Reading a minibinder's interface with a RelE/ParE toxin

The target is a bacterial RelE/ParE family toxin from a type II toxin-antitoxin system, possibly just one domain of it.

Target sequence: MSYTLKFAPQTKKDLKKLPVYIQKFILNSLKEFANNFSNEYEAELIKTGKIKKLKGEWEGFYRLRLRTYRVIYQKNANELVILIIRISHRKNIYL

Starting minibinder, 82 residues: QKKKKKIINYNFDKKLSKEEIKKVLEKVSKQLEKLGLKEDAEDVKDEIKAMDKEDYQNYPFHFTAEKDGVVITVTFPKAEQQ

This is the structural model for those sequences.
Amino acid sequence: MSYTLKFAPQTKKDLKKLPVYIQKFILNSLKEFANNFSNEYEAELIKTGKIKKLKGEWEGFYRLRLRTYRVIYQKNANELVILIIRISHRKNIYL
Amino acid sequence: QKKKKKIINYNFDKKLSKEEIKKVLEKVSKQLEKLGLKEDAEDVKDEIKAMDKEDYQNYPFHFTAEKDGVVITVTFPKAEQQ
């Protein structure tokens, strides 16, 4: 059973700021991420540093590293949804 | 006395081959590791791995990282090289 990707409205604006080939890379990476998603998969990515569990005002959100880009997401296990909140280059992500 | 930032700039005025770029990025990742910038070093290593993919495009690429008064900057290509 795989998670469905959903995108918050701001992410469309975030993507449009990036080169088209980067948009394709990020979207393909996120599709694979959701298709492989499980609690065990996420925990492995946290151990390797690909995912960081956010704290403070971002409690309940996660940051995924994709090359020099960052993706902030939430998950909803009841609906099997990965909600993408923000996408940015590493120095431009709001945290 | 001079107590200022040290700038290490990998600025490319000419087109480099994929292999030359990988060698530069390998040097950059080692310098980042020496500075203790582990996440920055991993980003650079991920870029090197991505260069082996068919759909990789390295335009424009800009990377910068800073710690303890040392700034590392990398740009490929600098002026839209052919």

The target's site is strongly basic. It comprises Arg63, Arg65, Leu66 and Arg70 on strands, Lys50, Arg67 and Thr68 in loops, and Tyr21, Phe25, Asn28, Arg90 and Lys91 in helices. The binder meets it mainly with its second helix and second strand.

Every structure and effect described here comes from a model's prediction, not from measurement. Each mutant is made from, and compared with, the best design so far, called the incumbent. Replacements are always in the binder.

Q: Is there any binding penalty from Glu39→Leu, Tyr59→Arg and Phe63→Lys?

A: Yes, a large predicted one. Helix residue Glu39 forms salt bridges with target Arg63 and Arg70, loop residue Tyr59 grazes target Tyr21, and strand residue Phe63 rests on target Arg90. The mutant has no reliable docked position. Removing an acid and adding two positive charges probably suits this basic surface poorly.

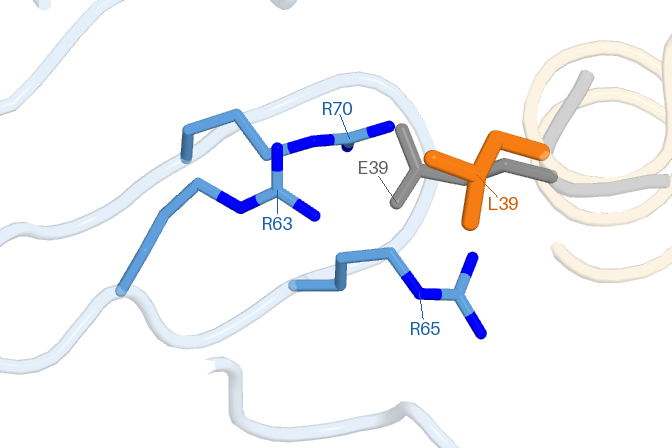
Glu39→Leu is overlaid on the incumbent's pose by target Arg63, Arg65 and Arg70, with the old side chain gray, the new one orange and target residues blue. In every panel, a dashed line is a polar contact in that particular model; the text follows the consensus of the predictions, so the two can differ.

Q: Does the mutant with Asp46→Glu and Ala50→Phe represent an improvement?

A: No, a severe predicted regression. On the helix, Asp46 pairs with target Lys50 and Arg65, while Ala50 touches target Arg67. Both side chains grow and the charge is preserved, yet the model cannot place the mutant confidently. The contacts do not explain why.

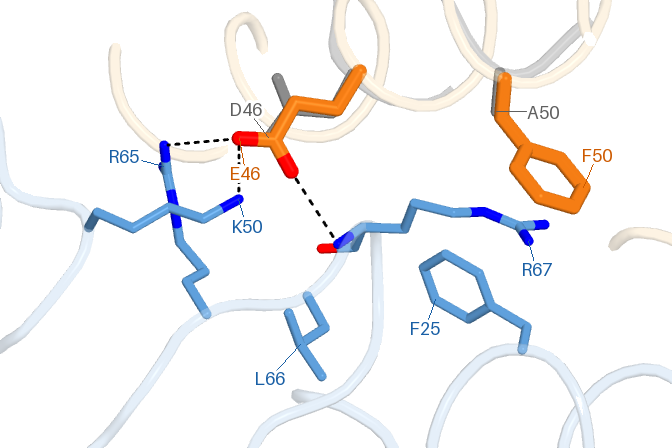
Asp46→Glu and Ala50→Phe are shown with target Phe25, Lys50, Arg65 and Arg67.

Q: Would a mutant with Asp40→Glu, Asp43→Asn and Phe63→Leu outcompete the incumbent?

A: No, it is predicted to lose badly, with no dependable pose. Asp40 pairs with target Arg90, and Asp43 with target Arg65, Arg70 and Arg90. Neutral asparagine cannot make those salt bridges, a plausible cause, though lengthening Asp40 and losing the Phe63 ring may also hurt.

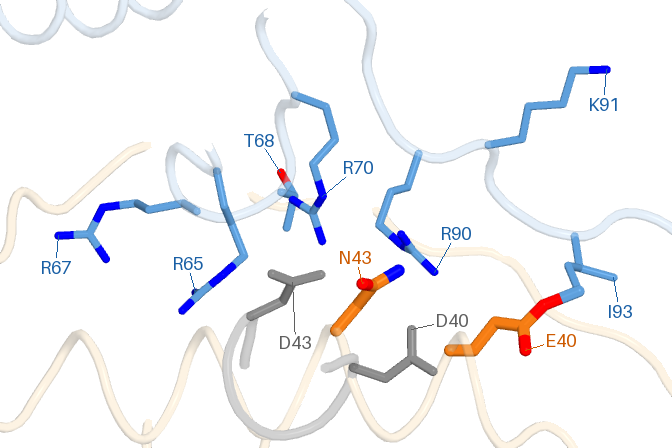
Asp43→Asn and Asp40→Glu are shown with target Arg65, Arg70 and Arg90.

Q: Do Val44→Ile, Ala50→Phe and Tyr59→His strengthen or weaken the complex?

A: They strengthen it in the model, and this mutant becomes the incumbent. Alanine reached only target Arg67, whereas Phe50 also packs against target Phe25. His59 settles against target Tyr21, which tyrosine only brushed. Helix position 44 has no lasting target contact either way. Broader ring packing may explain the gain, but no replacement is isolated.

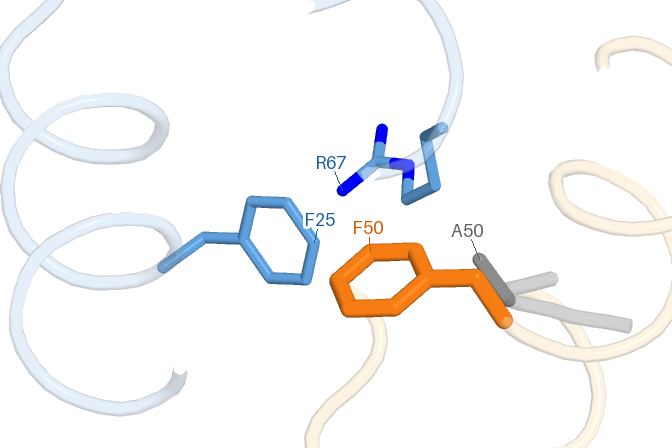
Ala50→Phe is shown with target Phe25 and Arg67.

Q: Glu47→Asp, Phe50→Ile and Gln57→Glu: keep or toss?

A: Toss; predicted binding worsens sharply, and the docking becomes uncertain. Helix residue Glu47 forms a salt bridge with target Arg67, which the shorter aspartate may struggle to reach. Isoleucine lacks the flat face Phe50 offers target Phe25 and Arg67. Loop residue Gln57 only skims target Tyr21.

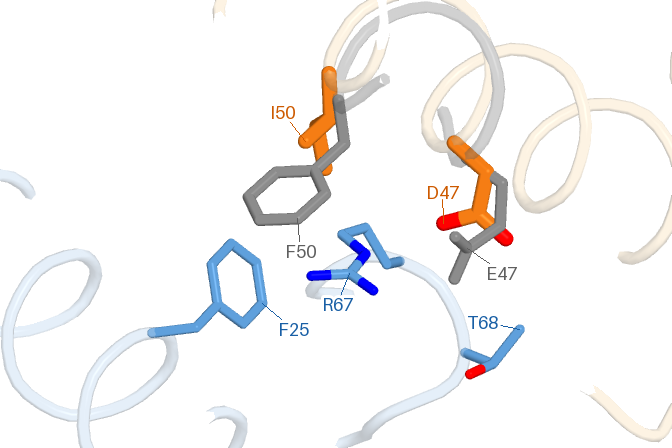
Glu47→Asp and Phe50→Ile are overlaid on the incumbent's pose by target Phe25 and Arg67.

Q: Do Lys15→Pro, Lys49→Glu and Ala65→Ser carry a binding penalty?

A: None; the prediction is a bonus, and all three carry forward. Loop position 15 and helix position 49 make no steady target contact before or after, and strand position 65 still just grazes target Arg90. Contacts leave the gain unexplained, though a less positive binder may suit this basic site.

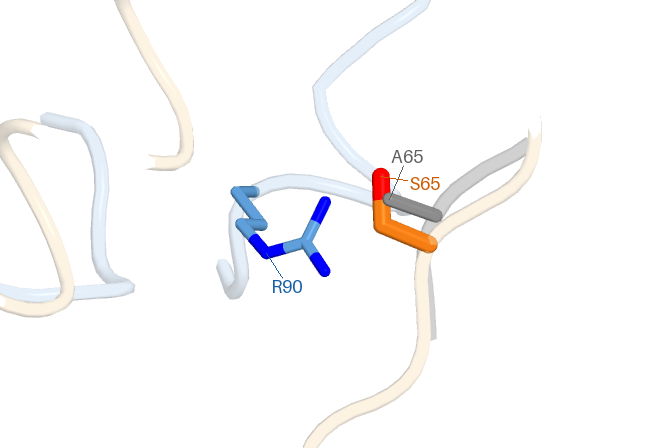
Ala65→Ser is shown with target Arg90.

Q: Do Glu39→Gln, Asp43→Glu and Phe50→Asn improve binding?

A: No, the model shows a large regression and no trustworthy pose. Glutamine removes the charge facing target Arg63 and Arg70, and asparagine removes the ring against target Phe25. Asp43 now pairs with target Arg65 and Arg70 while nestling against Arg67 and Thr68, where glutamate may be too long.

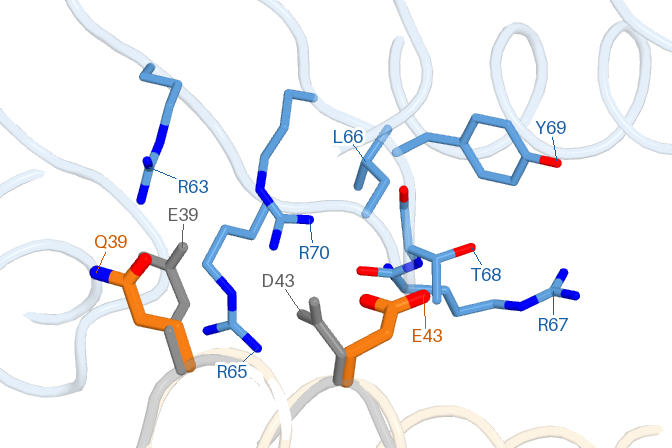
Asp43→Glu and Glu39→Gln are overlaid on the incumbent's pose by target Arg63, Arg65 and Arg70.

Q: Would a mutant with Asp46→Glu and Phe50→Tyr outcompete the incumbent?

A: Yes, by a wide predicted margin, making it the new incumbent. Glu46 retains the salt bridges to target Lys50 and Arg65, adds packing against Lys50, and hydrogen-bonds to the backbone of target Arg67. Tyr50 keeps the ring contacts with target Phe25 and Arg67, and binder Phe63 gains contact with target Thr68. Glutamate's reach looks useful, but it fared badly beside Phe50 earlier, so its value probably depends on the rest of the binder.

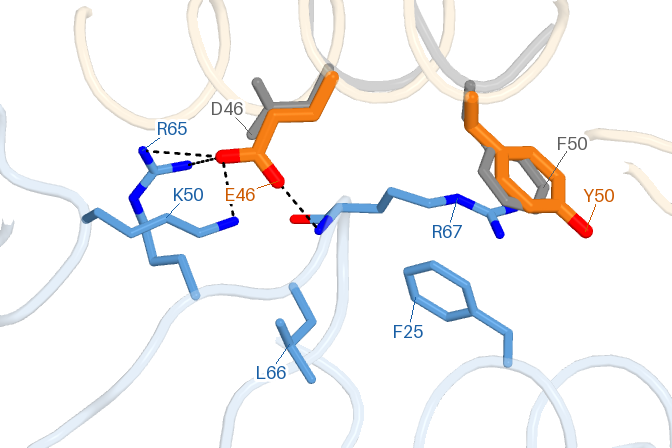
Asp46→Glu and Phe50→Tyr are shown with target Phe25, Lys50, Arg65 and Arg67.

Q: Do Glu42→Asp, Tyr50→Phe and Phe63→His strengthen or weaken the complex?

A: They weaken it greatly in the model. Helix position 42 stays peripheral, brushing target Arg65 and now Thr48. Phe50 touches the same residues as tyrosine. His63 trades packing on target Thr68 and Arg90 for a hydrogen bond to Arg90. That trade may be costly, as may losing the tyrosine hydroxyl.

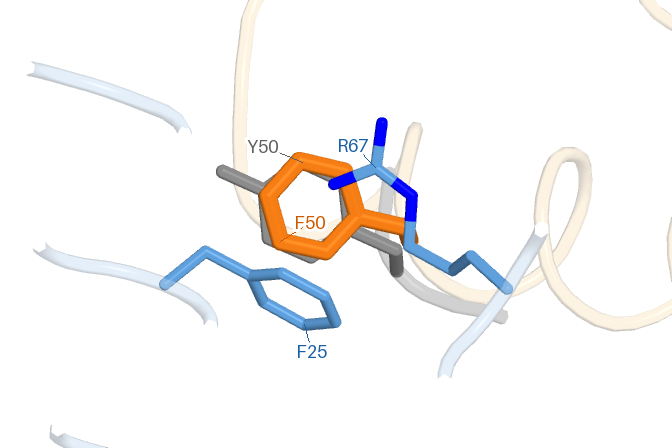
Tyr50→Phe is shown with target Phe25 and Arg67.

Q: Glu47→Asp and Phe63→Gln: keep or toss?

A: Toss; predicted binding falls steeply, and no convincing pose emerges. Glu47 both lies along target Arg67 and pairs with its charge, so shortening it could compromise both roles. Glutamine gives up the ring covering target Thr68 and Arg90.

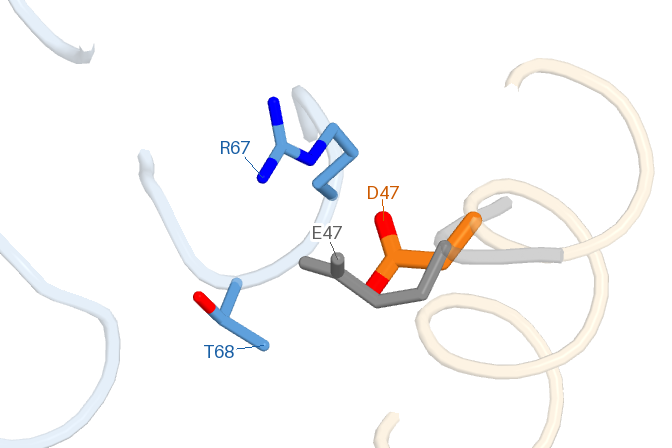
Glu47→Asp is overlaid on the incumbent's pose by target Arg67 and Thr68.

Q: Is there a binding penalty from Glu46→Gly and Ser65→His?

A: Yes, a heavy predicted penalty, with the placement left unresolved. Glycine removes the side chain engaging target Lys50, Arg65 and Arg67, and tends to destabilize helices. Histidine also adds bulk where Ser65 only brushes target Arg90.

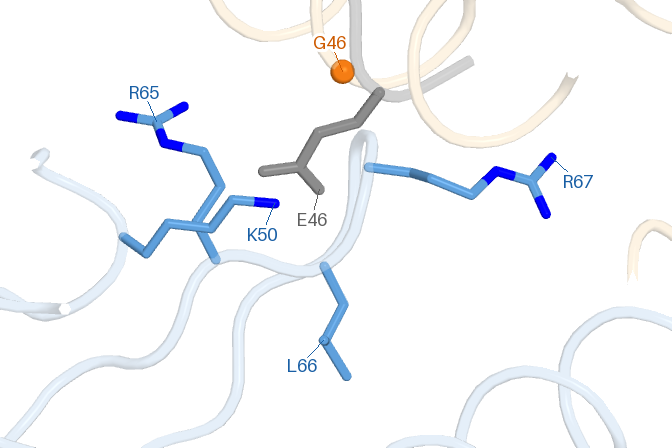
Glu46→Gly is shown with target Lys50, Arg65 and Arg67.

Q: Are Glu39→Pro, Glu47→Lys and Pro60→Ile an improvement?

A: No, a major predicted regression, without a reliable pose. Proline removes the acid serving target Arg63 and Arg70, while lysine puts a like charge opposite target Arg67. Both seem likelier causes than replacing loop residue Pro60, which hardly meets target Tyr21.

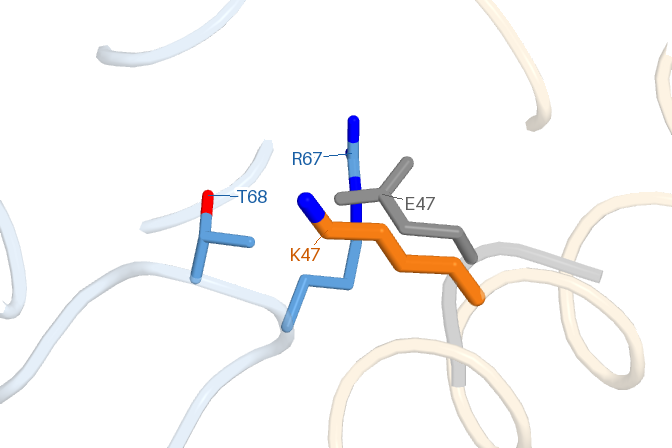
Glu47→Lys is overlaid on the incumbent's pose by target Arg67 and Thr68.

Q: Would a mutant with Glu42→Ala and Phe63→Tyr outcompete the incumbent?

A: No, it is expected to lose heavily, and its docking is uncertain. Glu42 makes only glancing contact with target Arg65, but its charge may still help. Tyrosine keeps the ring at 63, though its hydroxyl might crowd target Thr68 or Arg90. The contacts cannot settle which matters.

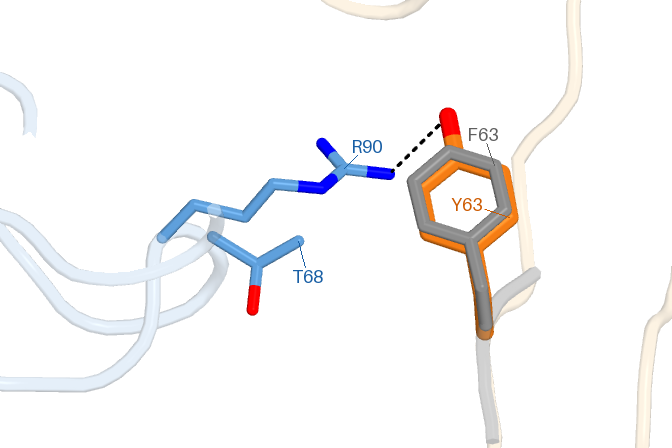
Phe63→Tyr is shown with target Thr68 and Arg90.

Q: Do Asp43→Glu, His59→Ala and Phe63→Leu strengthen or weaken the complex?

A: They weaken predicted binding drastically, leaving no credible pose. His59 by now packs against target Tyr21 and hydrogen-bonds to target Arg67, and alanine is poorly equipped for either job. Lengthening Asp43 and removing the Phe63 ring could also disturb the fit around target Thr68.

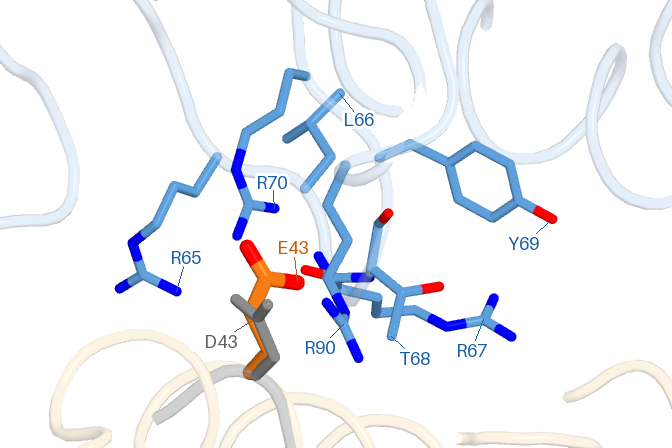
Asp43→Glu is overlaid on the incumbent's pose by target Arg65, Arg67, Thr68 and Arg70.

Q: Asp43→Thr, Glu47→Lys and Ser65→Ala: keep or toss?

A: Toss; predicted binding is far poorer, and the model finds no firm placement. Neutralizing Asp43 and reversing the charge of Glu47 probably forfeits salt bridges to target Arg65, Arg70 and Arg67. Ala65 merely restores the starting residue near target Arg90.

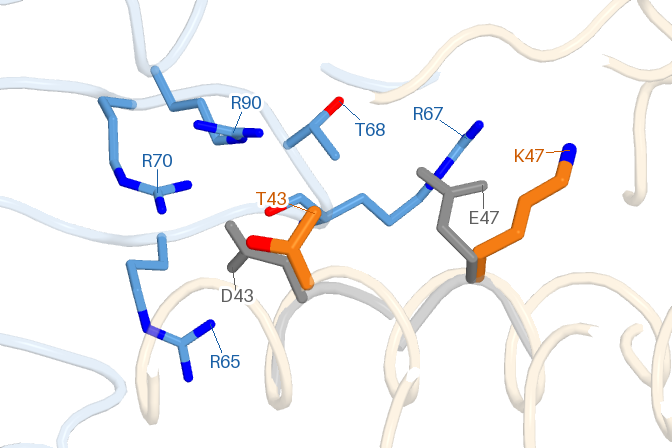
Asp43→Thr and Glu47→Lys are overlaid on the incumbent's pose by target Arg65, Arg67 and Arg70.

Q: Do Glu39→Leu, Asp43→Phe and Glu46→Gly bring a binding penalty?

A: Yes, a severe predicted one, with no dependable docking. These three acids line one helix face and together pair with target Lys50, Arg63, Arg65 and Arg70. Two hydrophobic residues and a glycine would leave those charges without their partners.

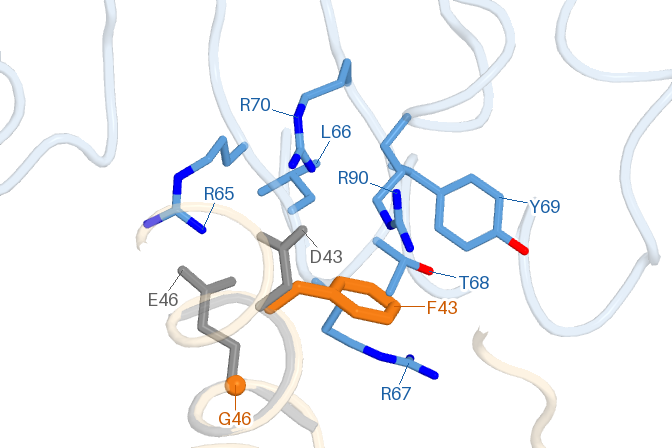
Asp43→Phe and Glu46→Gly are overlaid on the incumbent's pose by target Arg65, Arg67 and Arg70.

Q: Does the mutant with Glu47→Pro, Asp55→Pro and Ser65→Arg represent an improvement?

A: No, a large predicted regression, and its pose is unresolved. Proline at 47 removes the salt bridge to target Arg67 and may kink the helix. Loop residue Asp55 only grazes target Asn28, while arginine at binder position 65 may repel target Arg90.

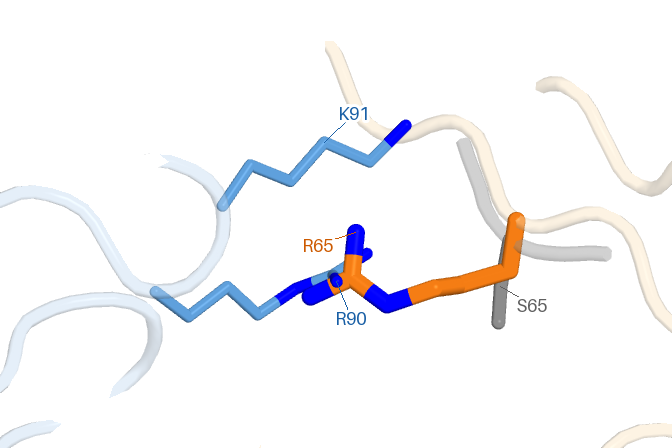
Ser65→Arg is overlaid on the incumbent's pose by target Arg90 and Lys91.

The best design overall carries Lys15→Pro, Val44→Ile, Asp46→Glu, Lys49→Glu, Ala50→Tyr, Tyr59→His and Ala65→Ser. Its interface is confidently modelled, and its predicted binding far exceeds the starting design's.

Final sequence: QKKKKKIINYNFDKPLSKEEIKKVLEKVSKQLEKLGLKEDAEDIKEEIEYMDKEDYQNHPFHFTSEKDGVVITVTFPKAEQQ

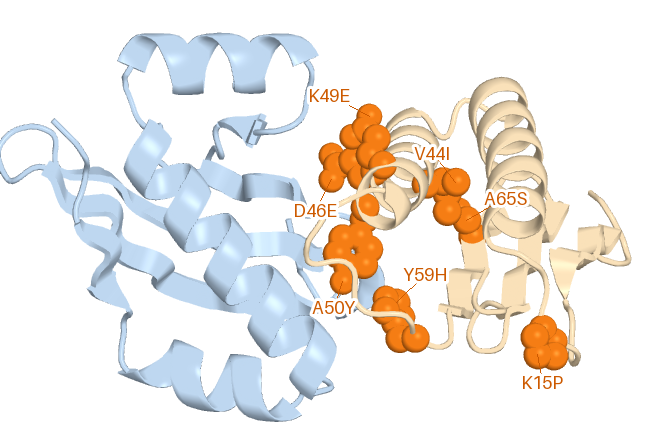
The final complex has the target in pale blue, the binder in pale orange and side chains differing from the start as orange spheres.

The predictions favor an acidic helix flanked by rings, although every mutant combines replacements, so individual preferences remain inferences. Binder Glu39 serves target Arg63 and Arg70, Asp40 serves Arg90, and a short Asp43 fits by Arg65 and Arg70. The longer Glu46 reaches target Lys50, Arg65 and the Arg67 backbone, and Glu47 pairs with Arg67.

Among the binder's rings, the predictions favor Tyr50 against target Phe25 and Arg67, His59 against Tyr21 and Arg67, and Phe63 against Thr68 and Arg90. Beside them, binder Thr64 hydrogen-bonds through backbone to target Arg90 and Lys91, and position 65 appears best kept small. The models argue against neutralizing or reversing the interface acids, shortening Glu47, lengthening Asp43, replacing Phe63, or putting glycine or proline in the binding helix.